The target is the peptidase S59 domain of nucleoporin NUP145 from Chaetomium thermophilum.

Target sequence: PGAYWMSPTADDIRAMNRMQRQRVVGFTVGRENVGSVQFKVPVDLSNINLDDLFGTIVILEPRSATVYPNAAKKPPMGKGLNVPALISLEHSWPRGGPTIKGRRLERHIERLKSIPDTTFESYDPETGVWAFSVEHF

Starting minibinder: LDFTLVAARGEGDAMAAFSTRGGSHIHLEPATDDDDFRDPAAFARWVARATERFVARVRERERQ

Folding the sequences together gives this model.
Amino acid sequence: PGAYWMSPTADDIRAMNRMQRQRVVGFTVGRENVGSVQFKVPVDLSNINLDDLFGTIVILEPRSATVYPNAAKKPPMGKGLNVPALISLEHSWPRGGPTIKGRRLERHIERLKSIPDTTFESYDPETGVWAFSVEHF
Amino acid sequence: LDFTLVAARGEGDAMAAFSTRGGSHIHLEPATDDDDFRDPAAFARWVARATERFVARVRERERQ
């Protein structure tokens, strides 16, 4: 797994005024060669230590995404980063990898669509990028 | 620990997907080329092991 990143960058966010930091649009935390979590509504970052996001609040590992691993620190729905999000996980291939086609590919997609409390968005067989939405964490 | 498991198999293919209630932890465990599920008991054992790994991962992350 590679380095974590965010968008807007931490420097971009620090350059925002107070009102802007309270409503950051398109906030995304990603990890090179793993995936990303894009928060689908404006988020209030004014009370979040940006240096304490990577690997603590947002954990991205191969085929795995965690937001708010510590339930005692998870804000109520709609607050902090506990908002609707689009999650993308790279290399989410079935057995056999990127060359799987036909019925086995169709079954993999059917299985991804069946996961409760997620909304399937897309699956790219070449990269294995599985994108899905959640309503909260 | 409350979580949802979706486990499925076809001829030579299997997947277990895990999510905790609320979606805080999501993990996908595909079968590998070394797994052989012609025996239904082998699939059940694979699912059990994948579940143990998921639970251990969640517990470790919660302590952070």

Everything said here about structures and binding comes from computational prediction, not from measurement.

## Positions 9, 22 and 30

We begin with three binder replacements: arginine 9 to aspartate, glycine 22 to serine and proline 30 to glutamate. Predicted binding is essentially unchanged. Glu30 adds a salt bridge to the target's Arg63, while position 22 shifts its backbone hydrogen bond from target Phe137 to His136. Other contacts slip away, and the starting design remains our incumbent.

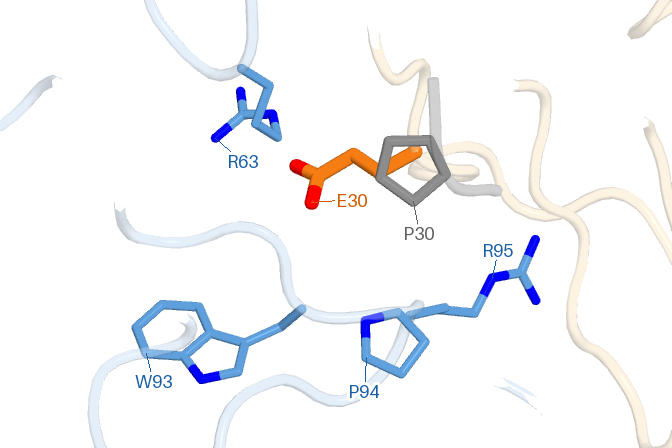
Proline 30 to glutamate, with the old side chain gray, the new one orange, and target residues including Arg63 blue. The close-ups each come from a single predicted structure, whose polar contacts are dashed; the discussion ignores those that don't recur across predictions.

## Positions 9, 22 and 26

Next come arginine 9 to tyrosine, glycine 22 to tyrosine and isoleucine 26 to leucine. This mutant is a poorer predicted binder. Leu26 keeps its strand pairing with the target's Ala65, but position 22 trades its backbone bond with target Phe137 for one with Lys74. That loop may dislike bulk, though we cannot single out a replacement.

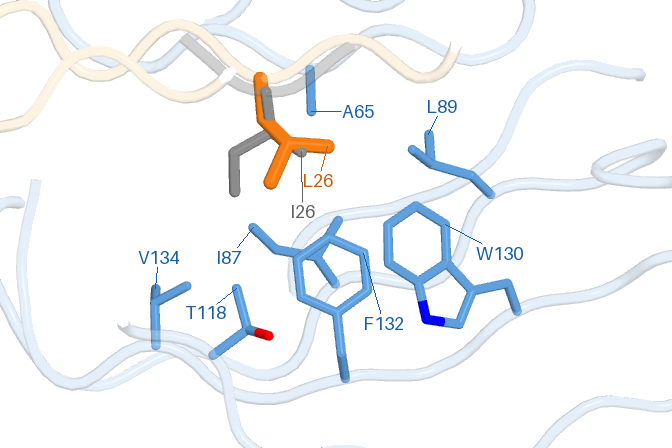
Isoleucine 26 to leucine, near target Ala65, Trp130 and Phe132.

## Position 61

In the binder's helix, arginine 61 to methionine is predicted to improve binding. Arginine makes a salt bridge to the target's Glu61 and hydrogen bonds to its Ser64 and Thr66. Methionine gives these up but still rests against target Ile59 and Thr66. Perhaps a nonpolar chain covers this patch without the cost of partly burying a charge. This mutant becomes the incumbent.

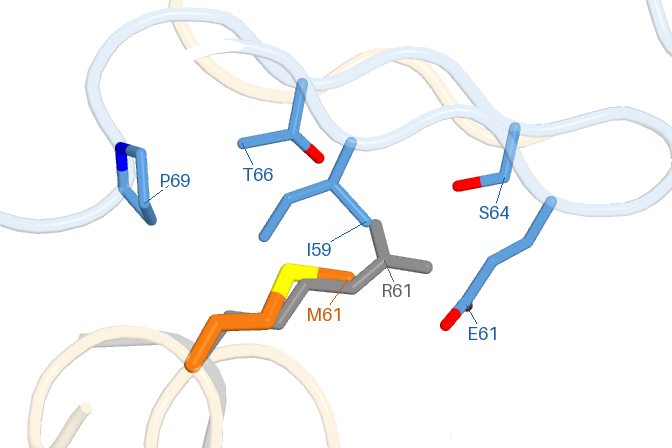
Arginine 61 to methionine, beside target Ile59, Glu61 and Thr66.

## Positions 10, 30 and 64

Now take glycine 10 to tyrosine, proline 30 to glutamate and glutamine 64 to threonine. By the model, this mutant is about as likely to bind as the incumbent, which stays. Tyr10 reaches the target's Arg103, Arg104 and Arg107 but loses a backbone bond to Arg111. Glu30 again pairs with target Arg63, and Thr64 makes no lasting contact.

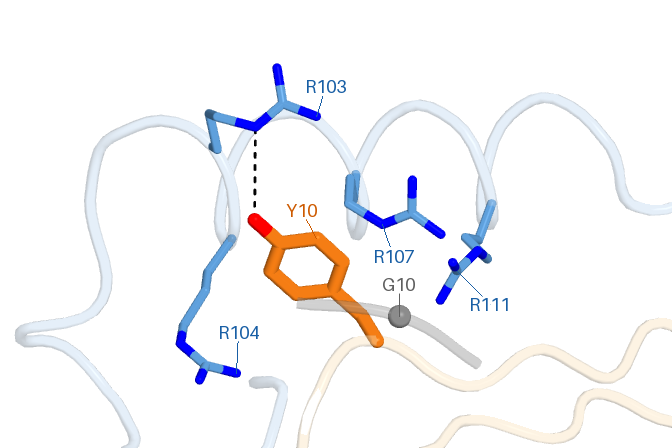
Glycine 10 to tyrosine, among target Arg103, Arg104, Arg107 and Arg111.

## Position 11

Glutamate 11 to aspartate leaves predicted binding about the same. The shorter loop residue moves its salt bridge from the target's Arg103 to Arg107, so either acid appears to find a partner on this basic helix. The incumbent stands.

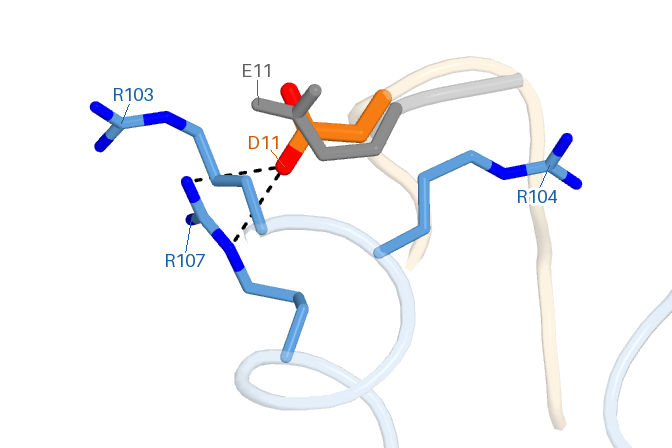
Glutamate 11 to aspartate, facing target Arg103, Arg104 and Arg107.

## Positions 11, 19 and 32

Glutamate 11 to aspartate returns, with serine 19 to isoleucine and threonine 32 to serine. The result is a slightly better predicted binder, and all three carry forward. Asp11 again pairs with the target's Arg107, Ile19 grazes target Pro116, Asp117 and Thr118, and Ser32 preserves a backbone bond to target Arg95. Asp11 alone is neutral, so the gain presumably involves its companions, but the contacts do not show how.

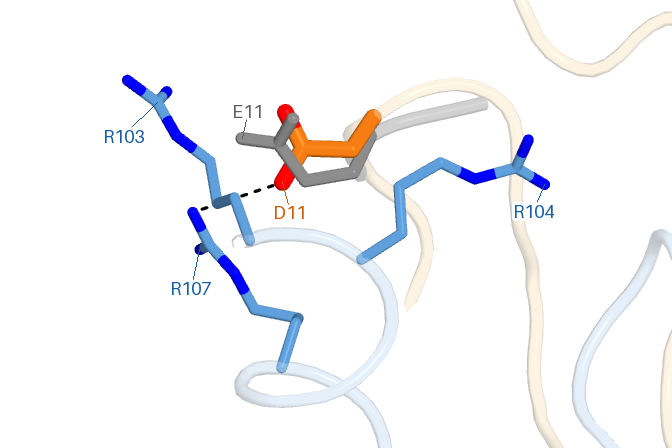
Glutamate 11 to aspartate, with target Arg103, Arg104 and Arg107.

## Positions 13, 25 and 32

With aspartate 13 to glutamate, histidine 25 to serine and serine 32 to aspartate, predicted binding holds level. Glu13 gains a salt bridge to the target's Arg104, but positions 13 and 32 lose hydrogen bonds to its Arg95. Ser25 keeps target Thr66 and lets go of Pro69. These changes may cancel, and we keep the incumbent.

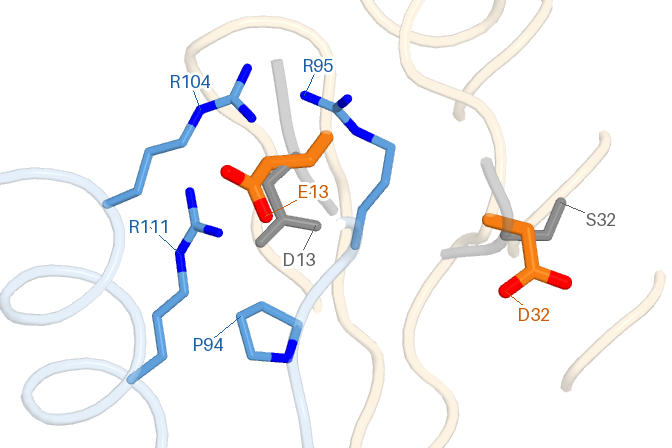
Aspartate 13 to glutamate and serine 32 to aspartate, around target Arg95 and Arg104.

## Position 12

Glycine 12 to glutamine makes no real difference to predicted binding and is not retained. This loop position holds the target's Arg95 through its backbone, which either residue can supply.

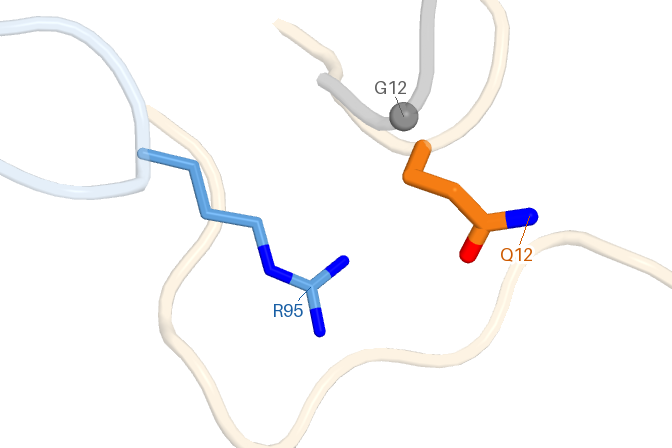
Glycine 12 to glutamine, next to target Arg95.

## Position 24

What about serine 24 to alanine? The mutant is expected to bind about as well, so serine stays. Removing the hydroxyl costs hydrogen bonds to the target's Val67 and Lys74, but the main-chain pairing with Val67 survives and is probably what matters more.

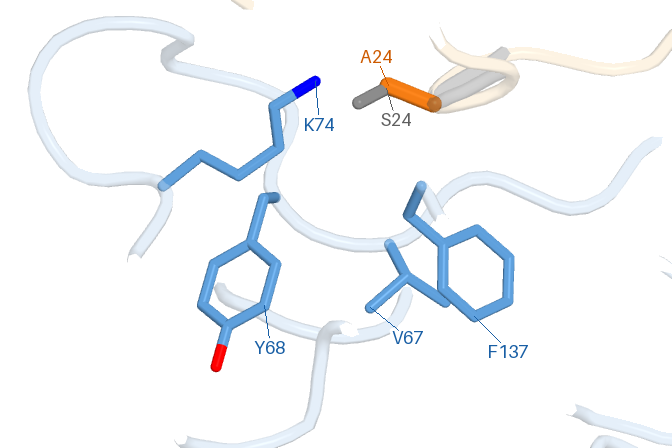
Serine 24 to alanine, near target Val67 and Lys74.

## Position 23

Next door, glycine 23 to tryptophan is predicted to impair binding severely. Glycine only brushes the target's His136 and Phe137. Tryptophan lies against target Asp117 and His136, while the binder's Gly22 loses its backbone bond to His136. The added contact does not pay, plausibly because this turn needs glycine's small size or flexibility.

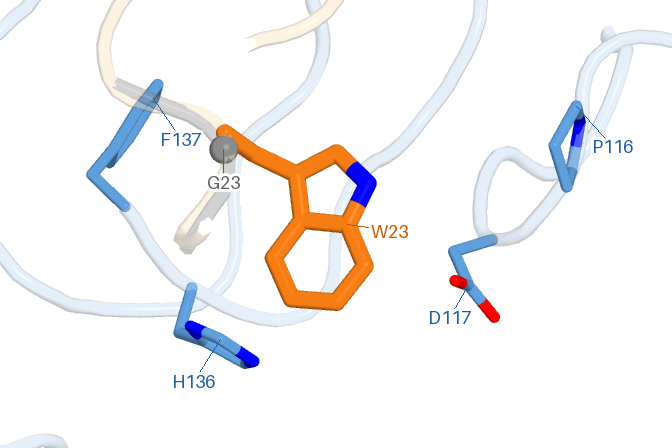
Glycine 23 to tryptophan, with target Asp117, His136 and Phe137.

## Positions 15, 57 and 62

Here we have methionine 15 to tryptophan, arginine 57 to asparagine and glutamate 62 to leucine. This is expected to be a much weaker binder. Trp15 extends beyond the target's Arg111 to Leu112 and Ile115, and Leu62 meets target Asn70. However, position 57 loses its salt bridge to target Glu61, and some hydrogen bonds to target Arg95 disappear. Crowding or the lost charge pair could be responsible.

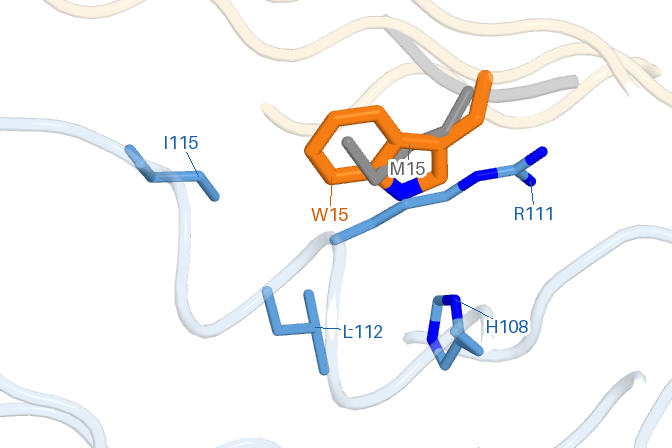
Methionine 15 to tryptophan, against target Arg111, Leu112 and Ile115.

## Positions 4, 12 and 18

Threonine 4 to glutamate, glycine 12 to aspartate and phenylalanine 18 to tyrosine together leave predicted binding much as it is. Asp12 gains a salt bridge to the target's Arg104 while binder Asp11 loses its own to Arg107, so extra acid may mostly reshuffle partners. Glu4 still touches target Pro116, and Tyr18 stays off the interface. None is kept.

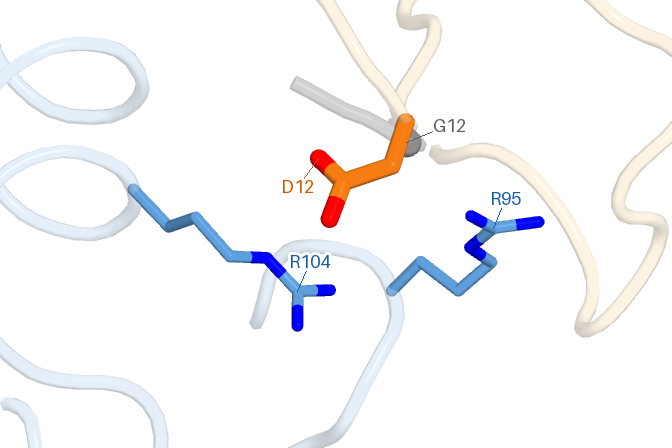
Glycine 12 to aspartate, with target Arg95 and Arg104.

## Position 15

For methionine 15 to leucine, predicted binding is effectively unchanged, and methionine remains. Leucine keeps the contact with the target's Arg111 and adds His108, suggesting that either medium-sized nonpolar chain serves against this helix.

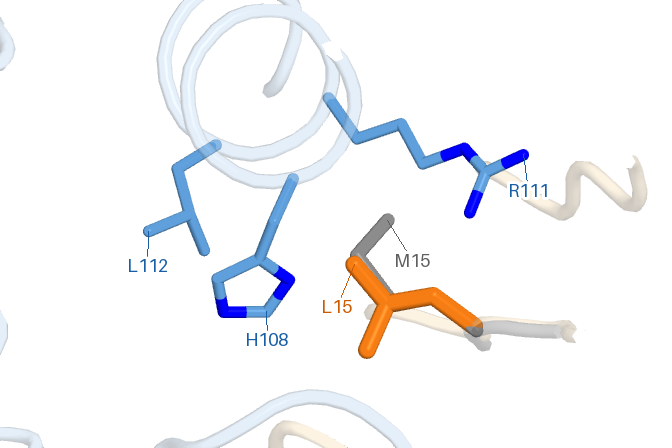
Methionine 15 to leucine, beside target His108 and Arg111.

## Position 62

Glutamate 62 to tyrosine gives neither a better nor a poorer predicted binder. Glutamate skims the target's Pro69 and Asn70, whereas tyrosine settles against Asn70 and Ala71. Covering this loop apparently earns little, and the incumbent holds.

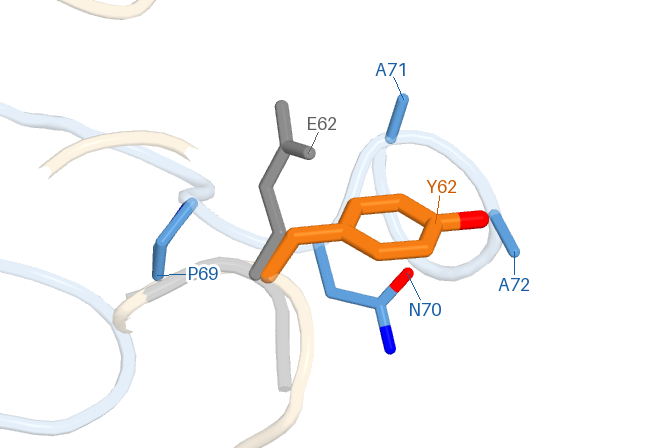
Glutamate 62 to tyrosine, near target Pro69, Asn70 and Ala71.

## Position 28

Leucine 28 to phenylalanine makes the design slightly more likely to bind, by the model. This strand residue pairs with the backbone of the target's Arg63 and sits against its Ser92, Leu112 and Trp130. Phenylalanine keeps all that and also presses against target Arg63 and His108, probably filling the largely nonpolar pocket more fully. We have a new incumbent.

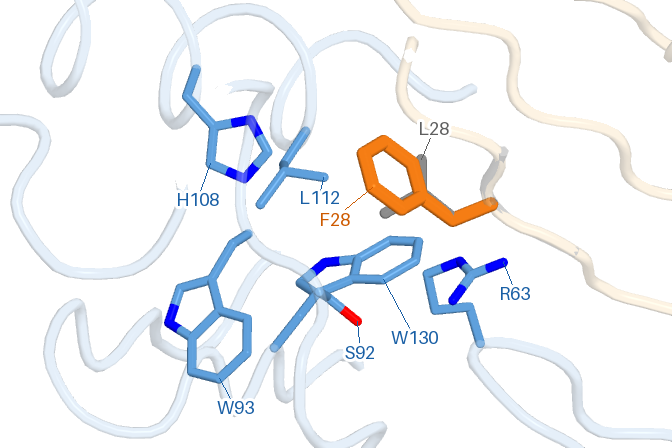
Leucine 28 to phenylalanine, among target Arg63, His108, Leu112 and Trp130.

## Position 13

With aspartate 13 to phenylalanine, predicted binding is reduced. The ring touches the target's Pro94, Arg95 and Arg111, but cannot reproduce aspartate's salt bridge to Arg111 or its hydrogen bond to the Arg95 backbone. Since glutamate is tolerated in an earlier combination, this site seems to prefer an acid.

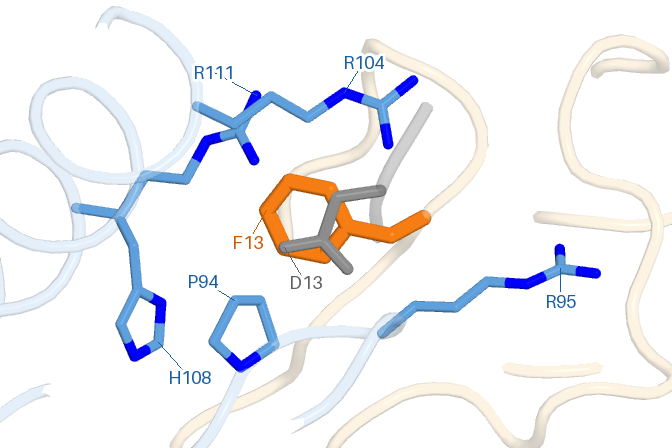
Aspartate 13 to phenylalanine, near target Pro94, Arg95 and Arg111.

## What the target wants

The best design combines glutamate 11 to aspartate, serine 19 to isoleucine, leucine 28 to phenylalanine, threonine 32 to serine and arginine 61 to methionine. It is a far better predicted binder than the starting design.

Final sequence: LDFTLVAARGDGDAMAAFITRGGSHIHFEPASDDDDFRDPAAFARWVARATERFVARVREMERQ

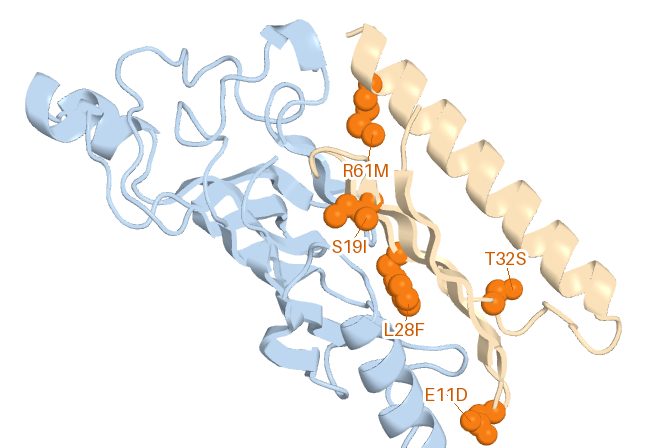
The final complex, with the target pale blue, the binder pale orange and the replaced side chains as orange spheres.

The predictions favor backbone pairing from binder positions 24, 26 and 28 to the target's Val67, Ala65 and Arg63. Around that pairing they favor nonpolar side chains: Ile26 against target Phe132, Phe28 by target Leu112 and Trp130, and Met61 over target Ile59 and Thr66. Methionine or leucine suits binder position 15.

Toward the target's arginine-rich face, they favor acids at binder positions 11 and 13, with loop backbones holding target Arg95. Further salt bridges bring no evident gain.

They disfavor tryptophan at binder position 23 and phenylalanine at 13. Less certainly, because those replacements come in combinations, they also argue against large aromatics at 15 and 22, and against giving up the binder's Arg57.